Mutations in a nanobody directed at the molybdopterin synthase sulfur carrier subunit

The site on this protein, the molybdopterin synthase sulfur carrier subunit from Pseudomonadota, poses a problem of mixed chemistry. Aromatic and aliphatic side chains on its strands lie close to polar loops and to a helix bearing both positive and negative charge, and a binder must accommodate them all. All structures and binding outcomes described here are computed predictions, not measurements.

Target sequence: MSKPITLLYFAWLRERIGLAHEEIVLPDDVDTVEALIGYLRARGPRYAEALRPHETIRCAINQDFVEAGSRIHANDEVAFFPPVTGG

Starting nanobody: EVQLVESGGGLVQPGGSLRLSCAASGRTSGIREIGWFRQAPGQEREFVALIHLKLGVTDYSDSAKGRFTISRDNAKNTVYLQMNSLKPEDTGVYFCAAELRGSLEWSYWGQGTQVTVSS

A model of the two together, with the target as the first chain:
Amino acid sequence: MSKPITLLYFAWLRERIGLAHEEIVLPDDVDTVEALIGYLRARGPRYAEALRPHETIRCAINQDFVEAGSRIHANDEVAFFPPVTGG
Amino acid sequence: EVQLVESGGGLVQPGGSLRLSCAASGRTSGIREIGWFRQAPGQEREFVALIHLKLGVTDYSDSAKGRFTISRDNAKNTVYLQMNSLKPEDTGVYFCAAELRGSLEWSYWGQGTQVTVSS
Repeated sequence: MSKPITLLYFAWLRERIGLAHEEIVLPDDVDTVEALIGYLRARGPRYAEALRPHETIRCAINQDFVEAGSRIHANDEVAFFPPVTGG
Repeated sequence: EVQLVESGGGLVQPGGSLRLSCAASGRTSGIREIGWFRQAPGQEREFVALIHLKLGVTDYSDSAKGRFTISRDNAKNTVYLQMNSLKPEDTGVYFCAAELRGSLEWSYWGQGTQVTVSS
């Protein structure tokens, strides 16, 4: 099964990753925000640096704040942003 | 059907400040983000700042960081761009724009307000 999602990146996450948004298709076993972060970190050094474990990253699914254990479904819009936007 | 109207532009000396307003009307409940862009003569329109209306998340271009602040009023119908420490290179027409939920494009644009920074 395919699980297409849209990713949005803000502030220094956007700068470090080099994209404001992207569309990707997730494997079926990547079904939580925590699993998604791990999947993205494995894509390359820019993602690994942006999504470091020591950084507190906030997440929203379909414009609602969510926690790391929250489930991701096909066609979800997942936003990542820092807890202190703009400094 | 979203209408955006900018105001607050003008002539200001270097080092001065201006506050731009973007008034949104129409079917505003579908707006995900409001952003500010600017365009100098002979240049491409460039991103300045944005605010995500539900989440309150903001983002800035490198040229805006530390000098400009985007904000919204409590009624959620007006977005502001406070511009401090203005420089001649900030001169241009400033546009606000709206990006709707389910879209990755800035679908609605205001007519623009002129900002001129000159001594």

Residues are numbered sequentially along each chain, without an antibody numbering scheme. Mutations are always in the nanobody, and each round is compared with the working design, the best one so far.

Round 1. D59N, R101P and L104V are made together. In CDR2, D59 touches target F10, hydrogen-bonds to the A11 backbone and forms a salt bridge with R14. In CDR3, R101 rests against target Q63, and L104 against T6 and H21. With these mutations in place, the target is predicted to be engaged less well. The variant has no reliable pose, and no single mutation can be blamed.

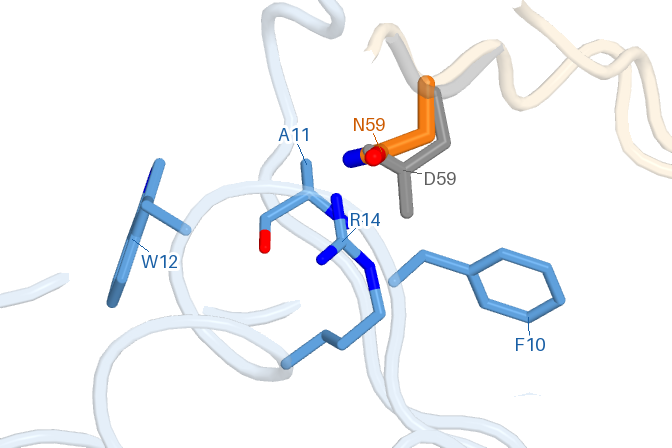
D59N overlaid on the earlier design's pose near target F10, A11, W12 and R14, with the old side chain gray, the new one orange and target residues blue. These views use one predicted model apiece and draw its polar contacts as dashes; some don't hold up in repeat predictions, and the text doesn't count them.

Round 2. R101S shortens the side chain lying against target Q63. The variant is predicted to perform better than the starting design and becomes the working design. S101 hydrogen-bonds to Q63, suggesting that a small hydroxyl suits this amide better than a long, flexible cation.

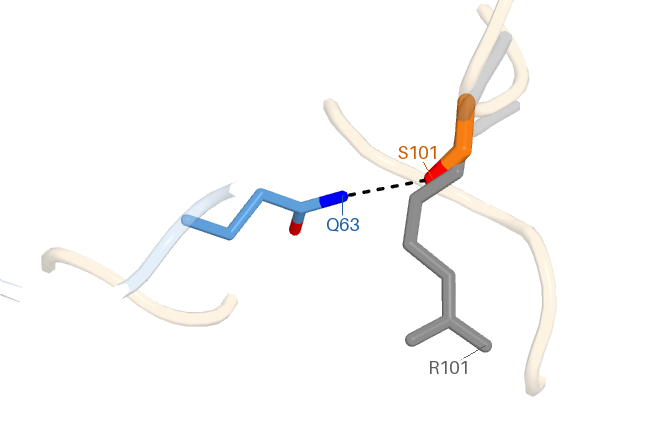
R101S beside target Q63.

Round 3. R32Y and E33D alter CDR1, where R32 touches target L8 and Q63 and pairs with E77, and E33 lies against F10. In the model, the variant seems to bind far less strongly, and it is discarded. Its pose is uncertain. Tyrosine cannot keep the salt bridge to E77, a plausible cause, although E33D may contribute.

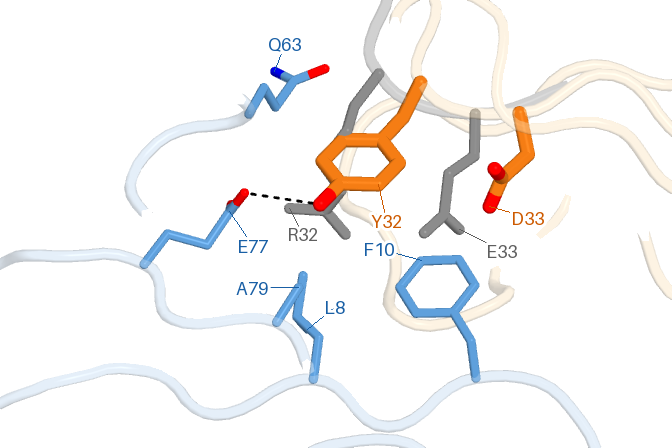
R32Y and E33D with target L8, F10, Q63, E77 and A79.

Round 4. Here D59N is examined alone, replacing the carboxylate that bonds to target A11, pairs with R14 and sits near E15. Predicted binding is greatly diminished, and the mutation is not kept. No dependable pose emerges. In this background, the attraction to R14 apparently outweighs any repulsion from E15.

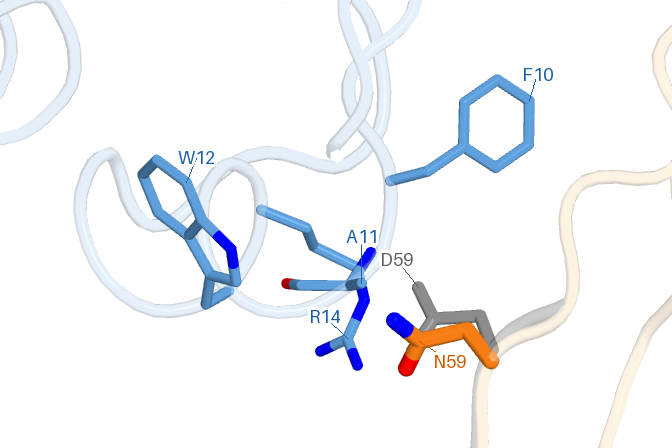
D59N overlaid on the earlier design's pose, with target F10, A11, W12 and R14.

Round 5. L55E changes a CDR2 leucine nestled among target A60, Q63, F65 and F81. With it in place, the target is predicted to be engaged far less well, so leucine stays. The variant cannot be placed with confidence. Burying a carboxylate in this largely nonpolar patch would probably cost hydration with no countercharge in return.

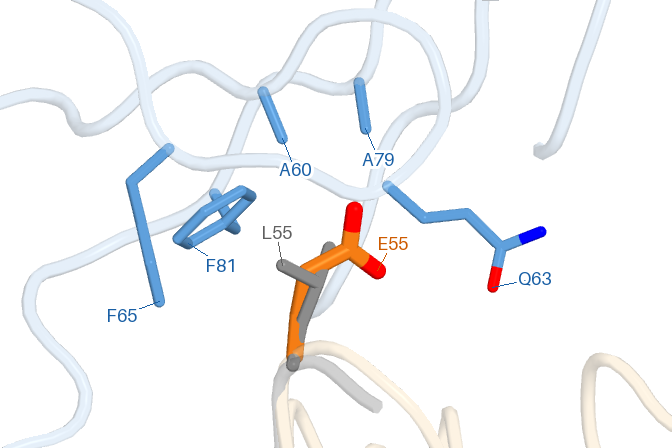
L55E overlaid on the earlier design's pose, with target A60, Q63, F65, A79 and F81.

Round 6. D59N is paired with L104F, removing the charge that faces target R14 and enlarging a leucine that touches T6, H21 and E23. The variant is predicted to perform far worse and is dropped. It lacks a reliable pose. Because D59N alone fares similarly, little can be said about phenylalanine.

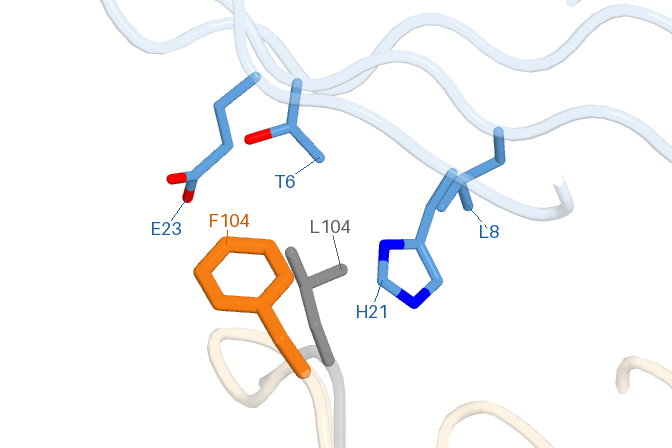
L104F overlaid on the earlier design's pose, with target T6, L8, H21 and E23.

Round 7. E33S replaces the glutamate lying against target F10. The variant seems, by prediction, to bind more strongly, and it becomes the working design. S33 makes no persistent contact with the target, so the gain may come from removing an unpaired charge beside an aromatic ring.

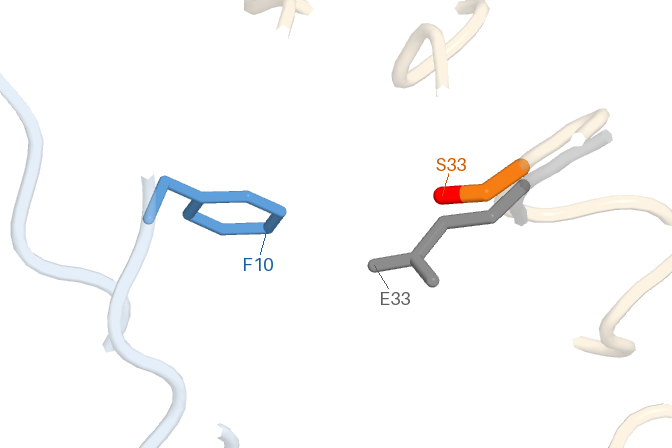
E33S beside target F10.

Round 8. Here D59N, S101P and L104V are examined. D59 contacts target F10, A11 and R14, S101 hydrogen-bonds to Q63, and L104 touches H21 and E23. Predicted binding is greatly diminished, and none is kept. N59 bonds to the backbone of target Y9 and A11 but forms no salt bridge, P101 only grazes Q63 and E77, and V104 retains only H21. The lost polar pairings probably outweigh the new bond.

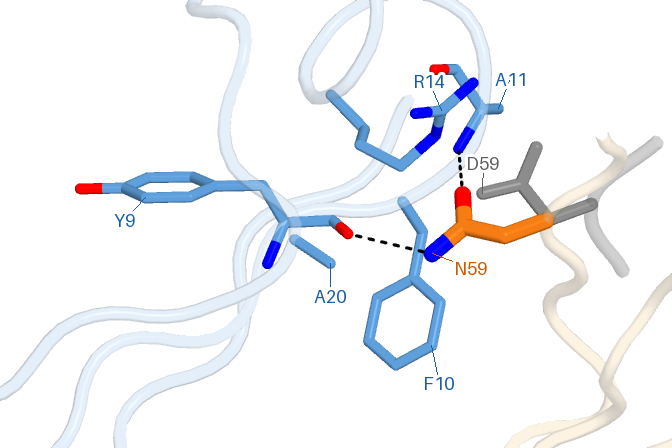
D59N with target Y9, F10, A11, R14 and A20.

Round 9. D59N and S101P are made without the valine, again changing the partners of target R14 and Q63. With these in place, the target is predicted to be engaged far less well, and the working design stands. N59 and P101 behave as in round 8, so L104V is not needed to explain that loss.

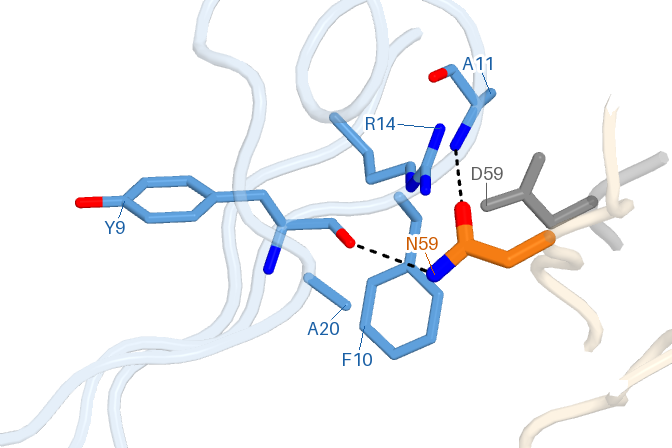
D59N near target Y9, F10, A11, R14 and A20.

Round 10. D59N and L104V, at the contacts with target R14 and H21, are joined by S103G, at a CDR3 serine with no lasting target contact. The variant is predicted to perform far worse and is set aside. No trustworthy pose is found. Glycine may loosen the loop, but its effect cannot be separated from the others.

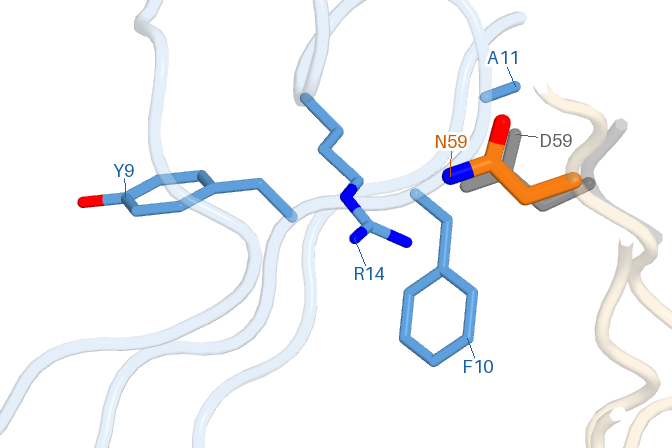
D59N with target Y9, F10, A11 and R14.

Round 11. D59N and L104V are tested as a pair, altering the salt bridge to target R14 and the packing against H21 and E23. The modelled variant seems to bind far less strongly and is not adopted. Its pose is unresolved, and the loss evidently does not require glycine at 103.

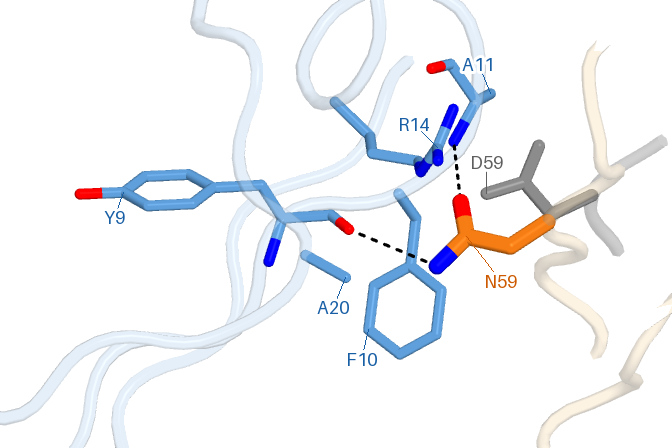
D59N alongside target Y9, F10, A11, R14 and A20.

Round 12. Here D59N is examined alone in the design carrying S33, where D59 still contacts target F10, A11 and R14. Predicted binding is greatly diminished, and aspartate stays. The pose is again unreliable. This mutation could by itself account for the losses in rounds 8 to 11.

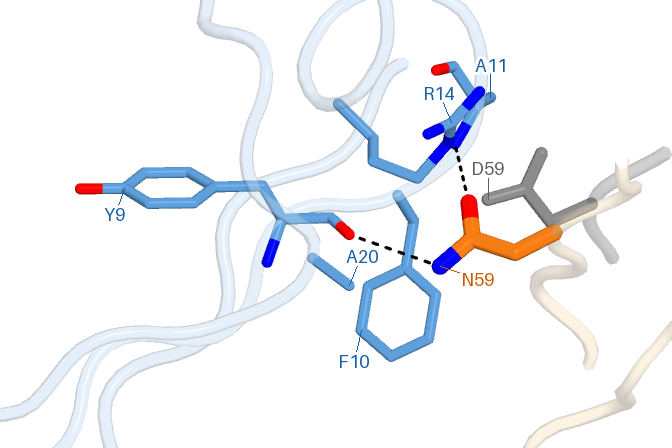
D59N and target Y9, F10, A11, R14 and A20.

Round 13. D59N and L104V, facing target R14 and H21, are combined with E99Q, at a CDR3 glutamate with no steady target contact. With all three in place, the target is predicted to be engaged better, and they enter the working design. N59 bonds to the Y9 and A11 backbone, and V104 touches H21. Nanobody H52 gains contact with target F10, while K54 and T58 bond to the backbone of Q63 and A11, respectively. Only E99Q separates this variant from round 11, yet Q99 has no steady contact either. Its effect is presumably indirect, through charge or loop shape, and shows that the cost of D59N depends on context.

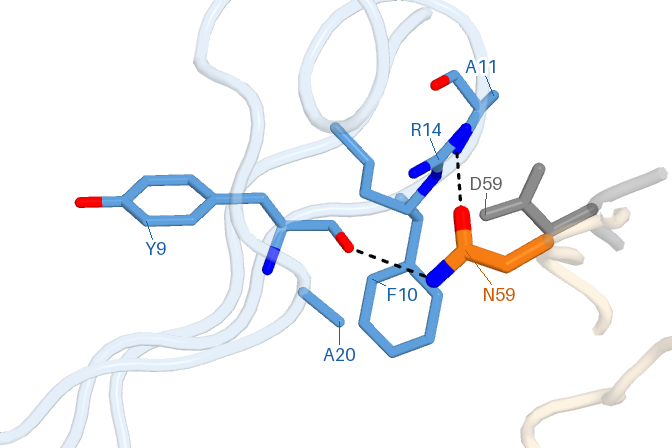
D59N among target Y9, F10, A11, R14 and A20.

Round 14. N59D and S101Y change the asparagine bonded to the backbone of target Y9 and A11 and the serine bonded to Q63. The variant is predicted to perform better and becomes the working design. D59 regains the R14 salt bridge, while Y101 hydrogen-bonds to target N62 and lies against N62, Q63 and E77. Nanobody R32 gives up some packing but still pairs with E77. Either mutation, or both, could supply the gain.

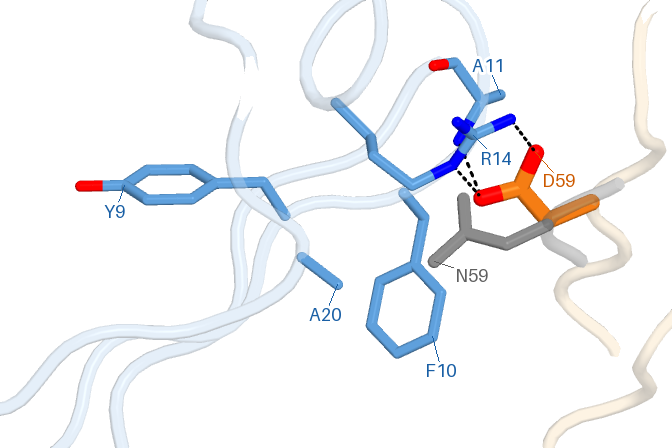
N59D with target Y9, F10, A11, R14 and A20.

Round 15. L50T shortens a CDR2 leucine that rests on target F10. In the model, the variant seems to bind less strongly, so leucine is retained. T50 has no steady target contact. Nanobody H52 now touches F10, but apparently does not replace the lost nonpolar cover.

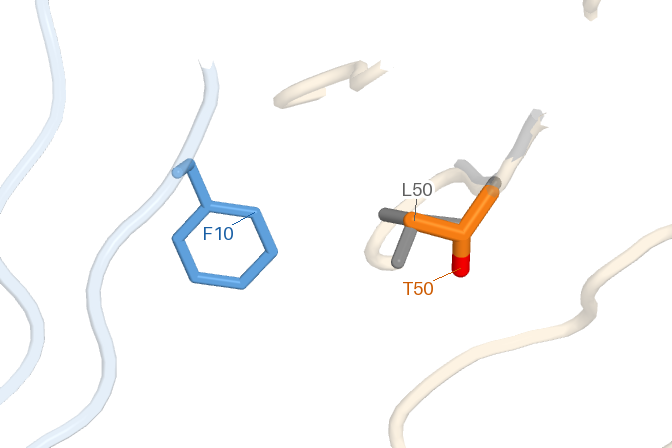
L50T beside target F10.

Round 16. Here Y101R is examined, restoring the original residue in place of the tyrosine that meets target N62, Q63 and E77. Predicted binding is diminished, and tyrosine stays. R101 touches only Q63. As in round 2, a side chain that hydrogen-bonds to this loop appears preferable to arginine.

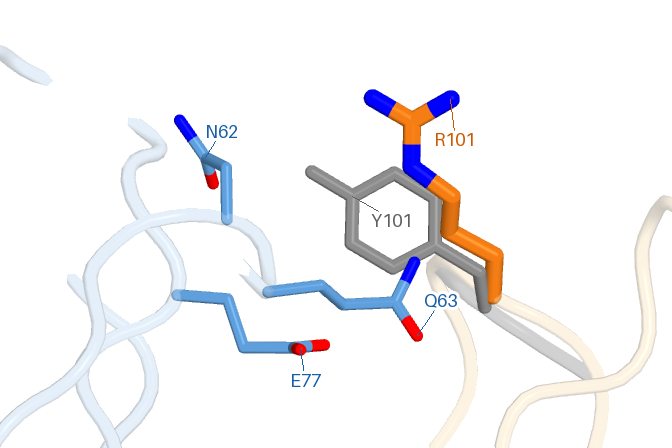
Y101R with target N62, Q63 and E77.

Round 17. R32K and Y101T change the arginine that touches target L8 and pairs with E77, and the tyrosine bonded to N62. With both in place, the target is predicted to be engaged about equally well, and the working design is unchanged. K32 keeps the salt bridge and touches Q63 instead of L8, while T101 hydrogen-bonds to Q63. Preserving a cation and a hydroxyl may suffice, although opposing effects could cancel.

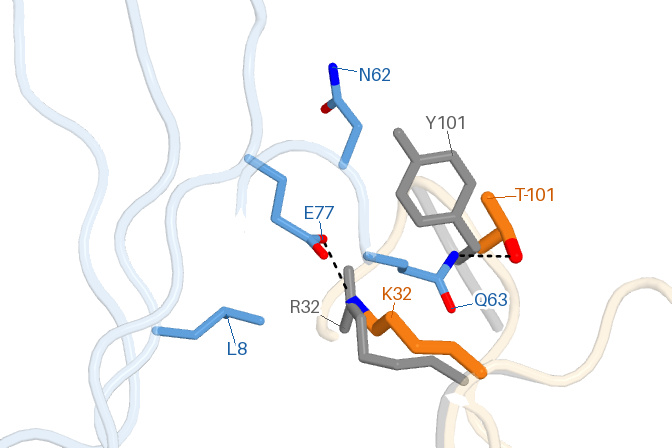
R32K and Y101T with target L8, N62, Q63 and E77.

The best design overall is that of round 14, which differs from the start by E33S, E99Q, S101 having given way to tyrosine (R101Y overall), and L104V. It is predicted to bind far better than the starting nanobody, with a confidently modelled interface.

Final nanobody: EVQLVESGGGLVQPGGSLRLSCAASGRTSGIRSIGWFRQAPGQEREFVALIHLKLGVTDYSDSAKGRFTISRDNAKNTVYLQMNSLKPEDTGVYFCAAQLYGSVEWSYWGQGTQVTVSS

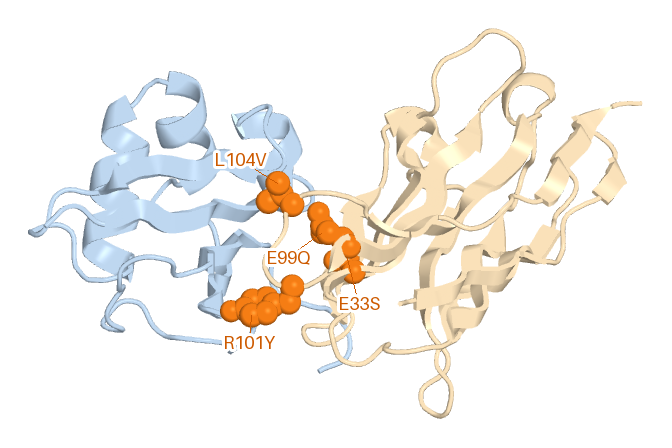
The final complex, with the target pale blue, the nanobody pale orange and side chains that differ from the start as orange spheres.

The predictions favor a nonpolar CDR2 core, with L50 and V57 on target F10 and L55 against A60, F65 and F81. Around it they favor complementary charges: aspartate at 59 for target R14, and arginine, or possibly lysine, at 32 for E77. Nanobody K54 and K65 also pair with target D64 and E15, although neither is tested. Position 101 does best with a hydroxyl-bearing side chain that reaches target N62 or Q63. Serine is preferred to glutamate at 33, and glutamine to glutamate at 99 in the one background compared. Valine at 104 is accommodated beside target H21, with no demonstrated benefit of its own. The predictions argue against a carboxylate at 55, a small polar residue at 50, arginine at 101 and the R32Y and E33D pair. They also disfavor asparagine at 59, which accompanies a gain only when Q99 is present.